Scientist: One lysine stands out on this target, a helix residue that a binder can meet with negative charge or with its own backbone. The target is a MoaD/ThiS family protein from the TACK group, and the binder is a nanobody. I number both straight along the chains shown, not by an antibody scheme.
Target: MITIKIRALFHLKDMLGARELTLKLKEGATIKDLIQILIERYGDKVESVLIGPNGKLNPIITILVNGLQIDFFNGINTTLADGDTVSFIPPVGGG
Starting nanobody: QVQLVESGGGLVQAGGSLKVSCAASGRTFSTLDMAWFRQAPGKEREFVSGILRSGYALYADSVKGRFTISRDNTKNTVSLQMDSLKPEDTAVYYCAAESDWSFGIRRPEAYDYWGQGTQVTVSS

In silico complex, binder last:
């Protein structure tokens, strides 16, 4: 098992009910797994924010792993490690 | 292209068990997210269980605790072990696969590839 810290910045904390939480995941878990687990746990609160009408990740949400955008790694297929921090950031201030 | 072939359906008494399997051929199985859907006569196709390429499993509430999904990447198969079967589980069970982009794992429209289905009948 790996332990991941999840941060939901700005108004996104409402989808989780907290600014920060921790989850335990299987070794080899990806960003996709993490997001699916959040959808399963929190339902429409998370799905309506993170997922667009086409069933894909909402492109206006920024996802960071330890401060770097997931596009720097392997997108939603990025593998997580124990102690990683995953941050969800909305568009703020017009962009 | 991916071809999916289900097997293992049949007739079973209520309270019994059955295992259905789905063999995948074609492109790379390890890059696919897989699911089982079922359709009873006169009803819409409904989600039963799914398994991501990582091995993360999901279940419809109606089957949670009774059904277990698994995948074997060396045999290119996904299986659904169905225990404590009920008459309301009677349906055609379909294997489905999608390759890349959807978090709509519970929705049939998220899946690009479908098997022909296998009949599961649970008698009282």
């Amino acid at each position: 098992m790996i332990t991941i810290k999840i941060r939901a910045l700005f108004h996104l904390k409402d989808m989780l009910g907290a600014r920060e939480l921790t989850l335990k995941l299987k070794e080899g878990a990806t960003i996709k797994d993490l997001i699916q687990i959040l959808i399963e746990r929190y339902g429409d609160k998370v799905e309506s924010v993170l997922i667009g009408p086409n069933g894909k990740l909402n492109p206006i949400i920024t996802i960071l792993v330890n401060g770097l955008q997931i596009d720097f790694f392997n997108g939603i297929n990025t593998t997580l490690a124990d102690g990683d921090t995953v941050s969800f950031i909305p568009p703020v201030g017009g962009g | 292209q991916v071809q999916l072939v289900e097997s293992g359906g049949g007739l079973v008494q209520a309270g019994g068990s059955l295992k259905v399997s789905c063999a995948a051929s074609g492109r790379t199985f390890s890059t696919l997210d897989m699911a089982w859907f079922r359709q009873a006569p006169g009803k819409e196709r409904e989600f039963v269980s799914g398994i991501l390429r990582s091995g993360y499993a999901l279940y419809a509430d109606s089957v949670k605790g009774r059904f277990t999904i698994s995948r074997d990447n060396t045999k290119n198969t996904v299986s659904l072990q169905m225990d404590s079967l009920k008459p309301e589980d009677t349906a055609v069970y379909y294997c489905a696969a999608e390759s890349d982009w959807s978090f709509g794992i519970r929705r049939p429209e998220a899946y690009d590839y479908w098997g022909q289905g296998t009949q599961v009948t649970v008698s009282s």
The lysine is the target's Lys32. What surrounds it?

Colleague: Acidic residues, Asp33, Glu40 and Glu47, and a greasy patch of Ile35, Ile39, Ile51, Leu57 and Ile76. In the starting design, the binder's Asp33 and Glu98 form salt bridges with Lys32, Phe103 covers the patch, and Arg106 pairs with Glu40. Everything here is computed: the structures are modelled, and the outcomes come from a model's judgement of the interface, not from an experiment.

Scientist: I wonder if you could help me understand the effect of A110Y, in CDR3, on how well the binder recognises the target.

Colleague: Predicted recognition looks essentially the same, so the working design stays as it was. Ala110 has no steady contact, while Tyr110 packs on the target's Asn54 and Gly55. Elsewhere, Leu52 loses its packing on the target's Asp33 and Glu98 its salt bridge with Lys32. Perhaps gain and loss offset each other.

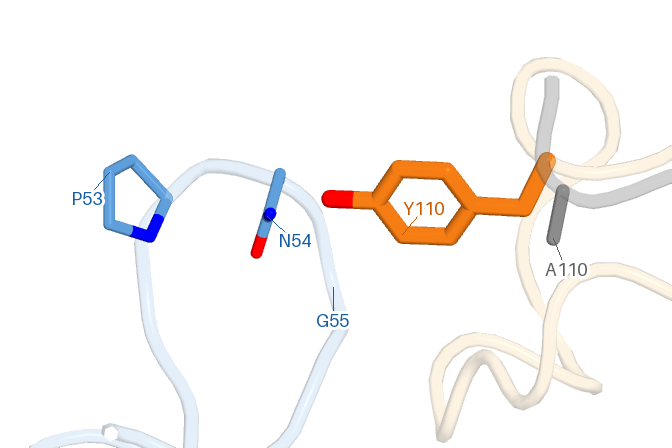
A110Y, with the old side chain in gray, the new one in orange and the target's Pro53, Asn54 and Gly55 in blue. These views use one predicted model apiece and draw its polar contacts as dashes; the text counts only contacts that most of the models share.

Scientist: Does R106Q, also in CDR3, compromise recognition of the target?

Colleague: Yes, it is predicted to be weaker, and the mutation is dropped. Arg106 forms a salt bridge with the target's Glu40; Gln106 makes no steady contact. Tyr56 picks up a hydrogen bond to Glu40, but that doesn't make up the difference. The likely reason is charge: glutamine is neutral and cannot replace the salt bridge.

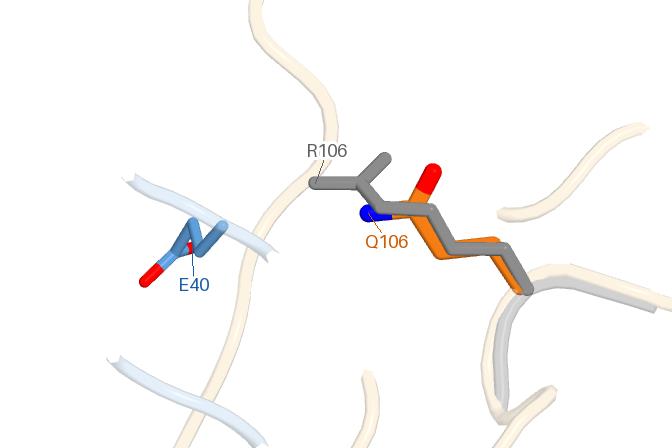
R106Q beside the target's Glu40.

Scientist: When you have a moment, I would like to know how the Y56G, S99T mutant compares with the working design in its affinity for the target.

Colleague: It falls far short in the prediction, and the working design is kept. Tyr56, in CDR2, packs on the target's Gln36 and Ile37, while Ser99, in CDR3, has no steady contact. The model can't place this mutant reliably, so its new contacts can't be read. Glycine has no side chain to replace the tyrosine ring, which may matter, but the two mutations aren't separated.

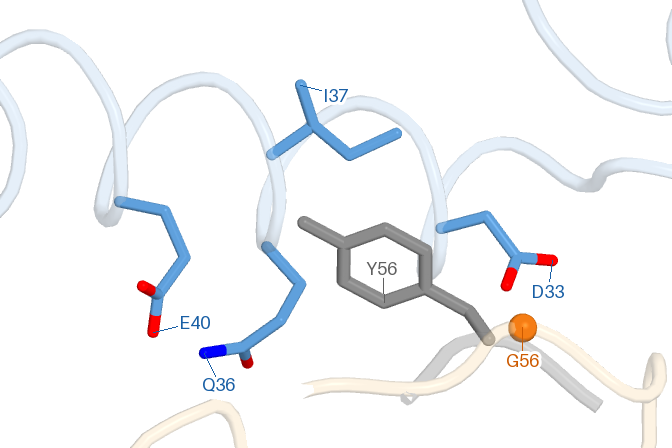
Y56G, with the target's Asp33, Gln36, Ile37 and Glu40.

Scientist: What's the binding verdict on L52M with I105N?

Colleague: Unfavorable: weaker predicted binding, so neither mutation is kept. Leu52, in CDR2, packs on the target's Asp33 and Gln36, and Ile105, in CDR3, only grazes Gln36. Again the modelled placement is too uncertain to show what Met52 and Asn105 do, and nothing says which of them costs more.

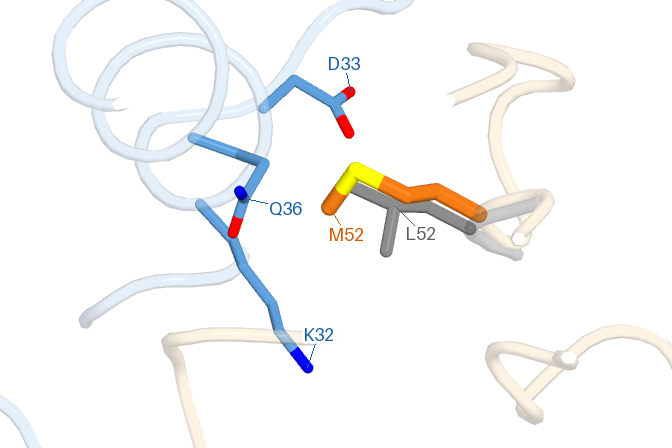
L52M, with the target's Lys32, Asp33 and Gln36.

Scientist: I wonder what W101S and I105V, both in CDR3, do together to recognition.

Colleague: Recognition improves in the prediction, and this mutant becomes the working design. Trp101 packs on the target's Lys56, whereas the much smaller Ser101 packs on Ile76. Val105 now packs on Gln36, which Ile105 only grazed. The contacts don't say which mutation helps.

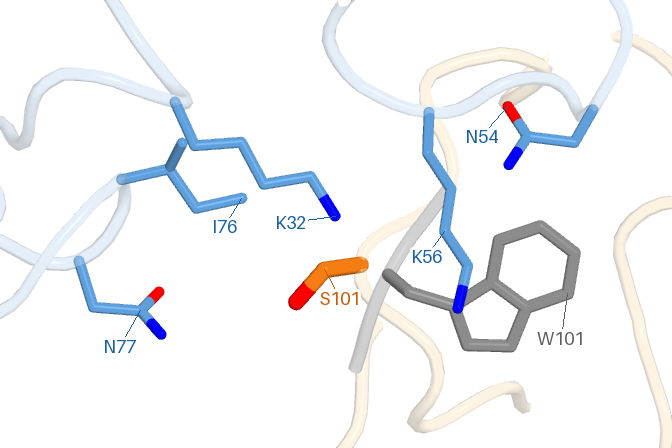
W101S, with the target's Lys32, Asn54, Lys56, Ile76 and Asn77.

Scientist: From that new working design, does D33E with Y56I compromise recognition?

Colleague: Yes, badly, by the prediction, and the pair is dropped. Glu33, in CDR1, keeps the salt bridge that Asp33 makes with Lys32. Ile56 packs on the target's Asp33, where Tyr56 packed on Ile37. Losing the aromatic ring may hurt, but these contacts don't really explain so large a drop.

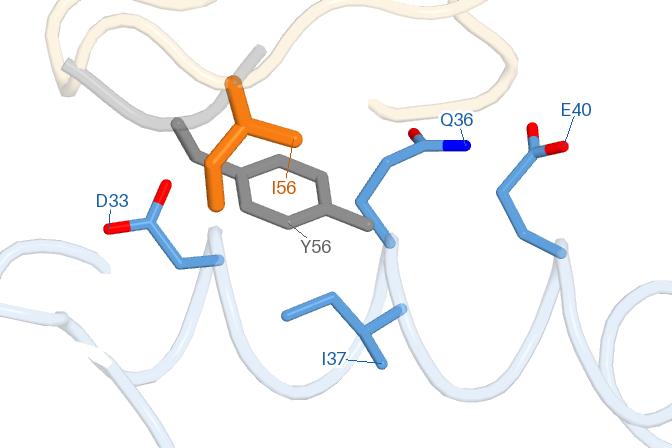
Y56I, with the target's Asp33, Gln36, Ile37 and Glu40.

Scientist: How does the L58E, V105I mutant compare with the working design in affinity?

Colleague: It matches the working design closely in the prediction, so nothing is carried forward. Leu58, in CDR2, packs on the target's Gln36 and Glu40. Glu58 still packs on Glu40 but brings like charge close to it. Ile105 packs on Gln36, just as Val105 does. Like charges should repel, yet the pair as a whole shows no clear cost.

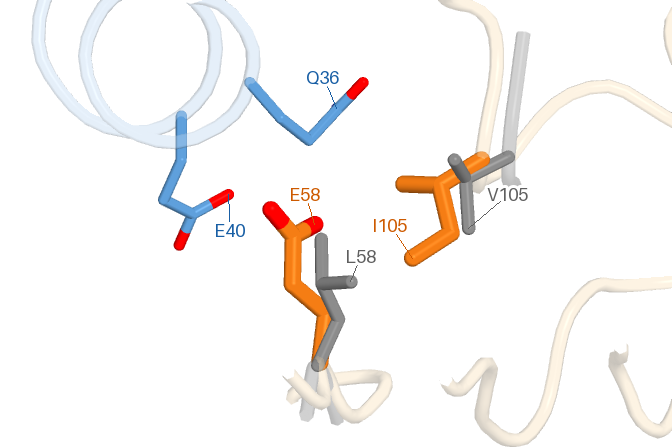
L58E and V105I, with the target's Gln36 and Glu40.

Scientist: What's the verdict on F103S with V105R?

Colleague: Unfavorable: far weaker predicted binding, and the working design stands. Phe103, in CDR3, packs on the target's Lys32, Ile35, Ile39, Ile51, Lys56 and Ile76, and its backbone hydrogen-bonds with that of Gly55. Val105 packs on Gln36. The mutant has no dependable pose. Serine is too small and polar to fill in for phenylalanine on a greasy patch, a probable cause, though V105R may contribute.

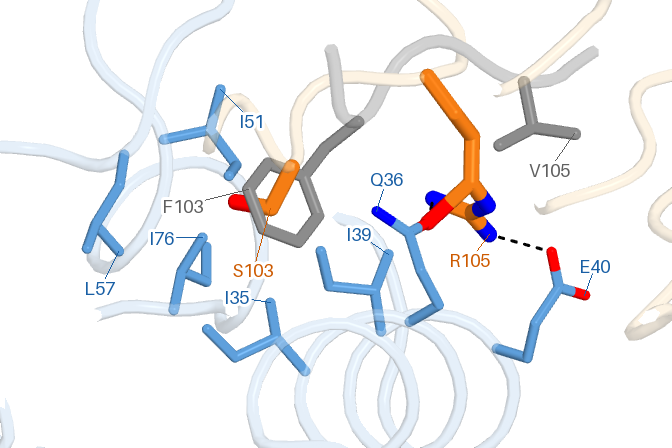
F103S and V105R, with the target's Ile35, Gln36, Ile39, Glu40, Ile51, Leu57 and Ile76.

Scientist: Could you help me understand the effect of D33Y, L52T and Y56H together?

Colleague: Predicted recognition suffers greatly, and all three are dropped. The binder's Asp33 gives up its salt bridge with Lys32, and Tyr33 packs on Gln36 instead. Thr52 still packs on Gln36, and His56 on Ile37, as the residues before them did. The whole pose shifts, and Phe103 loses its packing on Lys56. Removing the negative charge facing Lys32 may be part of it, but the three aren't separated.

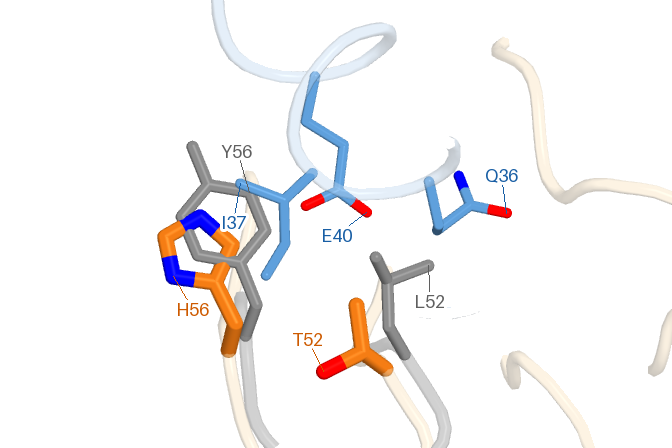
Y56H and L52T, with the old binder laid onto the new pose and the target's Gln36, Ile37 and Glu40.

Scientist: Does G104Y, in CDR3, compromise recognition?

Colleague: No, recognition is predicted to improve by a large margin, and G104Y joins the working design. Gly104 has no steady contact. Tyr104 packs on the target's Ile51, Asn54 and Gly55, and its side chain hydrogen-bonds to the backbone of Gly52. Glu98 loses its salt bridge with Lys32, evidently an affordable loss. A tyrosine can offer both a ring and a hydroxyl, which probably suits this loop.

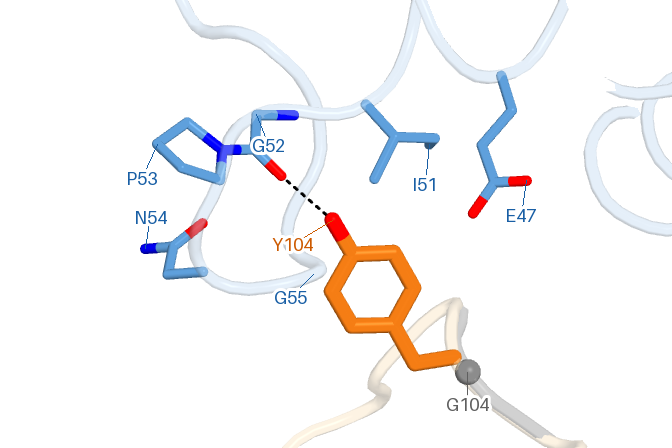
G104Y, with the target's Glu47, Ile51, Gly52, Pro53, Asn54 and Gly55.

Scientist: With Tyr104 in place, how does the S54L, S101D, V105T mutant compare?

Colleague: It falls far short in the prediction, and the working design is unchanged. Ser54, in CDR2, hydrogen-bonds to the target's Asp33; Leu54 packs on Ala29 instead, with a backbone hydrogen bond to Lys26. Asp101 gives up Ser101's packing and backbone hydrogen bond at Lys32 and packs on Ile76. Thr105 only grazes Gln36. Leucine can't replace serine's side-chain hydrogen bond, one plausible cost among three changes.

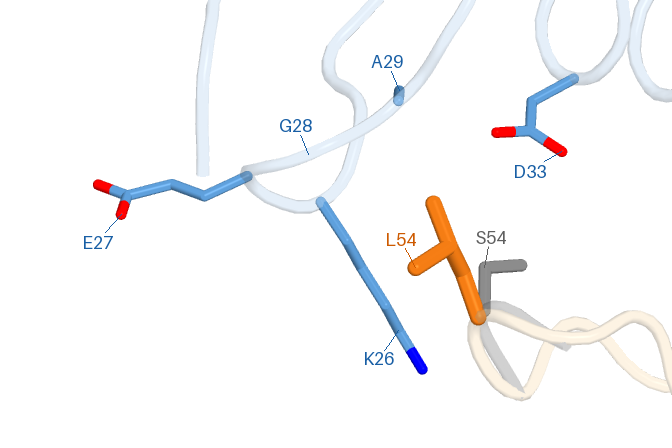
S54L, with the old binder laid onto the new pose and the target's Lys26, Glu27, Gly28, Ala29 and Asp33.

Scientist: What's the verdict on D33Y, S101A and R107H?

Colleague: Unfavorable: much weaker predicted binding, so none is kept. Tyr33 packs on Lys32 but can't form the salt bridge Asp33 made. Ala101 loses the backbone hydrogen bond to Lys32 and touches its neighbours only lightly. Arg107, in CDR3, had a salt bridge with the target's Glu47, and His107 makes no steady contact. Two lost charge pairs may explain much of this, though the shares are unknown.

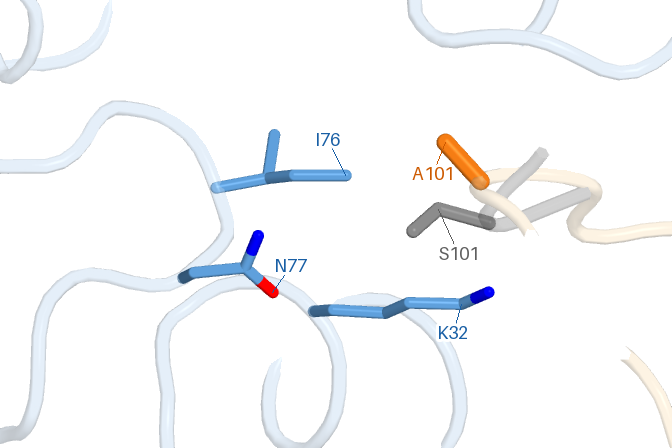
S101A, with the target's Lys32, Ile76 and Asn77.

Scientist: And the effect of T31S with S102I?

Colleague: Recognition suffers severely in the prediction, and both are dropped. Position 31, in CDR1, has no steady contact before or after. Ser102, in CDR3, makes a backbone hydrogen bond to Lys32. Ile102 gives that up, packs on the target's Lys56, Leu57 and Ile76, and pairs backbone to backbone with Leu57. Phe103 no longer packs on Lys32. The larger, greasy side chain may disturb its neighbour, but this pair can't prove it.

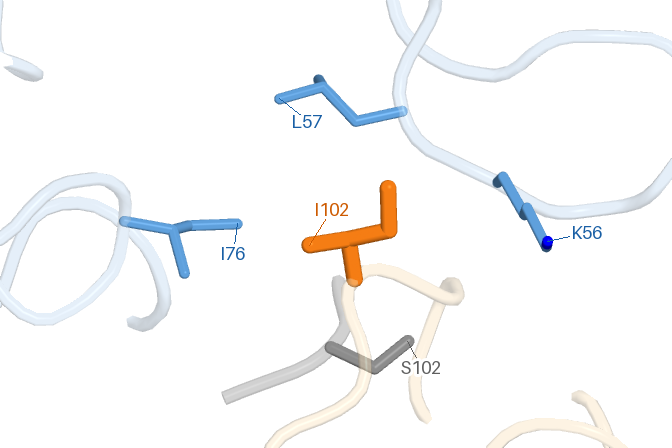
S102I in the mutant with T31S, with the old binder laid onto the new pose and the target's Lys56, Leu57 and Ile76.

Scientist: Then does S102I alone compromise recognition?

Colleague: Yes, again by a large predicted margin, so the working design keeps Ser102. Ile102 packs on the target's Leu57 and Ile76 but loses the backbone hydrogen bond to Lys32. The pose shifts, and in CDR2 Leu52 leaves Lys32 and Leu58 leaves Gln36. This mutation is harmful by itself in the model, probably because its bulk gains less than it displaces.

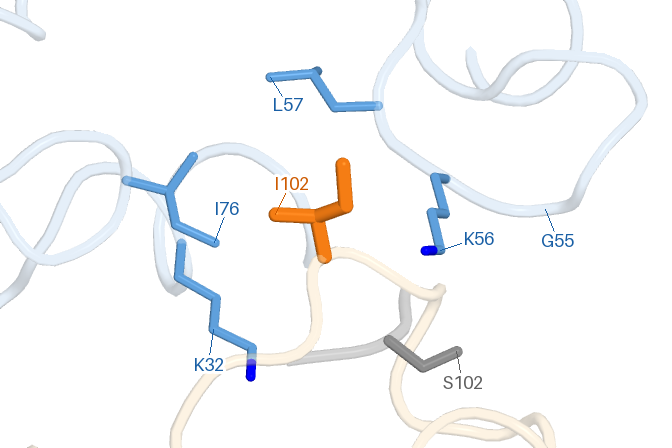
S102I alone, with the target's Lys32, Gly55, Lys56, Leu57 and Ile76.

Scientist: How does the L58F, F103N, Y104F mutant compare with the working design?

Colleague: It falls far short, by the prediction, and is set aside. Phe58 keeps the contacts with Gln36 and Glu40 and adds Ile37. Asn103 holds only Lys56, abandoning the greasy patch. Phe104 still packs on Ile51 but, lacking a hydroxyl, loses the hydrogen bond to Gly52's backbone. The pose shifts too. Polar asparagine is a poor match for that patch, a likely factor, but not an isolated one.

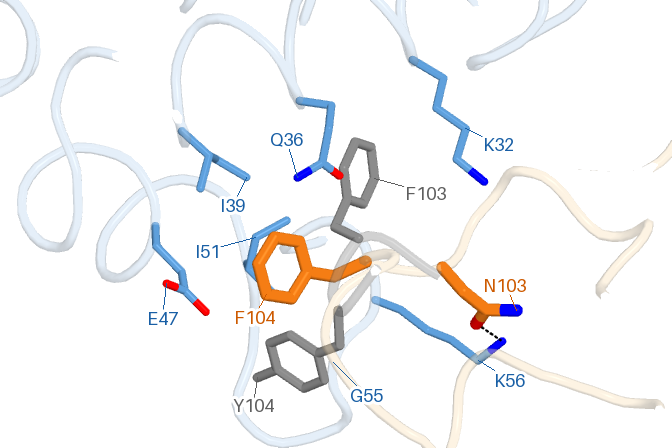
Y104F and F103N, with the target's Lys32, Gln36, Ile39, Glu47, Ile51, Gly55 and Lys56.

Scientist: What's the verdict on T31S, E98Q and A110Y together?

Colleague: Favorable: stronger predicted binding, and all three enter the working design. Ser31 has no steady contact, like Thr31. Glu98 only grazed Lys32, and Gln98 touches nothing steadily. Tyr110 lightly touches Pro53 and Asn54. The clearer gains lie elsewhere: Asp100 hydrogen-bonds to Asn77 and, through its backbone, to Lys32, while Arg53 packs on Asn77. The contacts don't show which mutation brings that about.

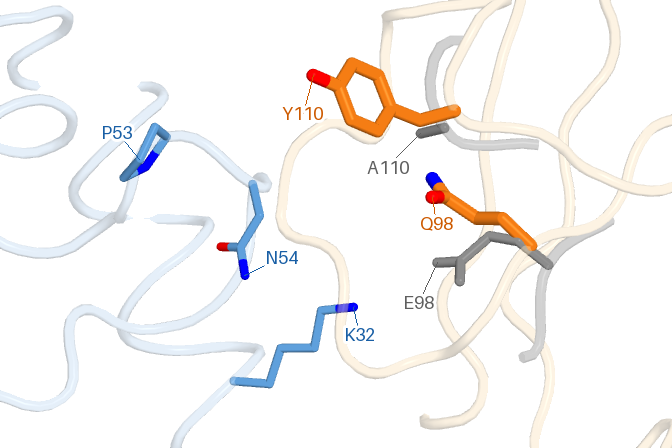
A110Y and E98Q, with the target's Lys32, Pro53 and Asn54.

Scientist: I wonder what Y104N does to recognition in this updated design.

Colleague: Recognition suffers badly in the prediction, so Tyr104 stays. Asn104 turns to other residues, packing on the target's Ile39 and Glu47 and hydrogen-bonding to Glu47 and, through its backbone, to Gln36. Gone are the packing on Ile51 and Gly55 and the hydrogen bond to Gly52's backbone. Arg53 and Asp100 also lose Asn77. Asparagine has no ring to pack with, which probably matters here.

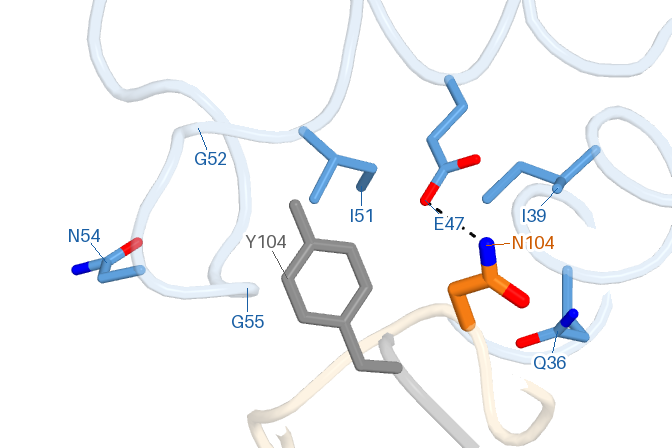
Y104N, with the target's Gln36, Ile39, Glu47, Ile51, Gly52, Asn54 and Gly55.

Scientist: Does R53K with S102T and R106S compromise recognition?

Colleague: Yes, predicted binding is weaker, and the three are dropped. Lys53 still packs on Asn77. Thr102 keeps the backbone hydrogen bond to Lys32 and adds one to Lys56. Ser106, however, loses Arg106's salt bridge with Glu40, and Leu58 and Val105 lose their packing on Gln36. The missing charge pair is the likeliest cause, in line with R106Q, though it isn't isolated here.

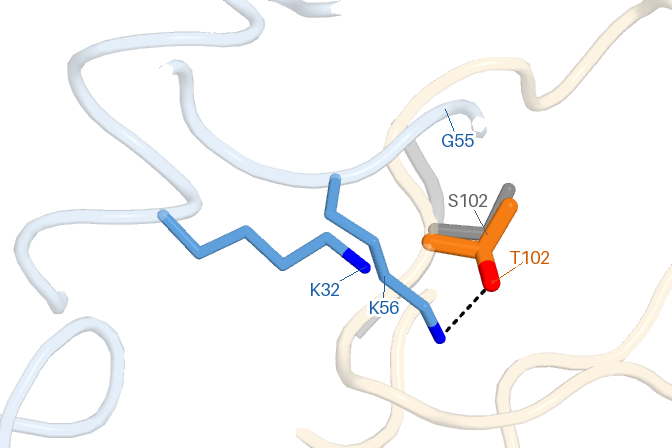
S102T, with the target's Lys32, Gly55 and Lys56.

Scientist: So which design ends up best?

Colleague: The one carrying T31S, E98Q, W101S, G104Y, I105V and A110Y, predicted to bind far better than the start.
Best design: QVQLVESGGGLVQAGGSLKVSCAASGRTFSSLDMAWFRQAPGKEREFVSGILRSGYALYADSVKGRFTISRDNTKNTVSLQMDSLKPEDTAVYYCAAQSDSSFYVRRPEYYDYWGQGTQVTVSS

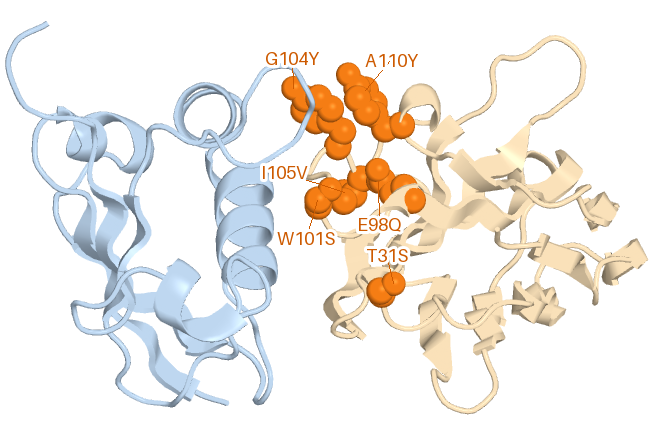
The whole final complex, with the target in pale blue, the binder in pale orange and the side chains that differ from the start as orange spheres.

Scientist: What does this target want from a binder, then?

Colleague: The predictions favor a CDR3 that does most of the work. The firmest lesson is position 104: tyrosine helps when it replaces glycine, and asparagine in its place hurts, each tested alone. Position 102 should stay small; isoleucine alone is costly. Position 106 wants arginine's positive charge for Glu40, since glutamine alone weakens binding.

Other lessons come from combined mutations, so hold them more loosely. Keep a large aromatic at 103 for the greasy patch, because both polar replacements sit in badly losing mutants. Keep Asp33 facing Lys32, Arg107 facing Glu47, and Tyr56 in CDR2. At 105, valine or isoleucine looks safer than asparagine, arginine or threonine. At 101, serine fares better than aspartate or alanine. Position 110 is forgiving: tyrosine alone changes little.

Above all, avoid stripping away charges that pair with the target, putting polar side chains against its greasy patch, or adding bulk where the binder's backbone meets Lys32.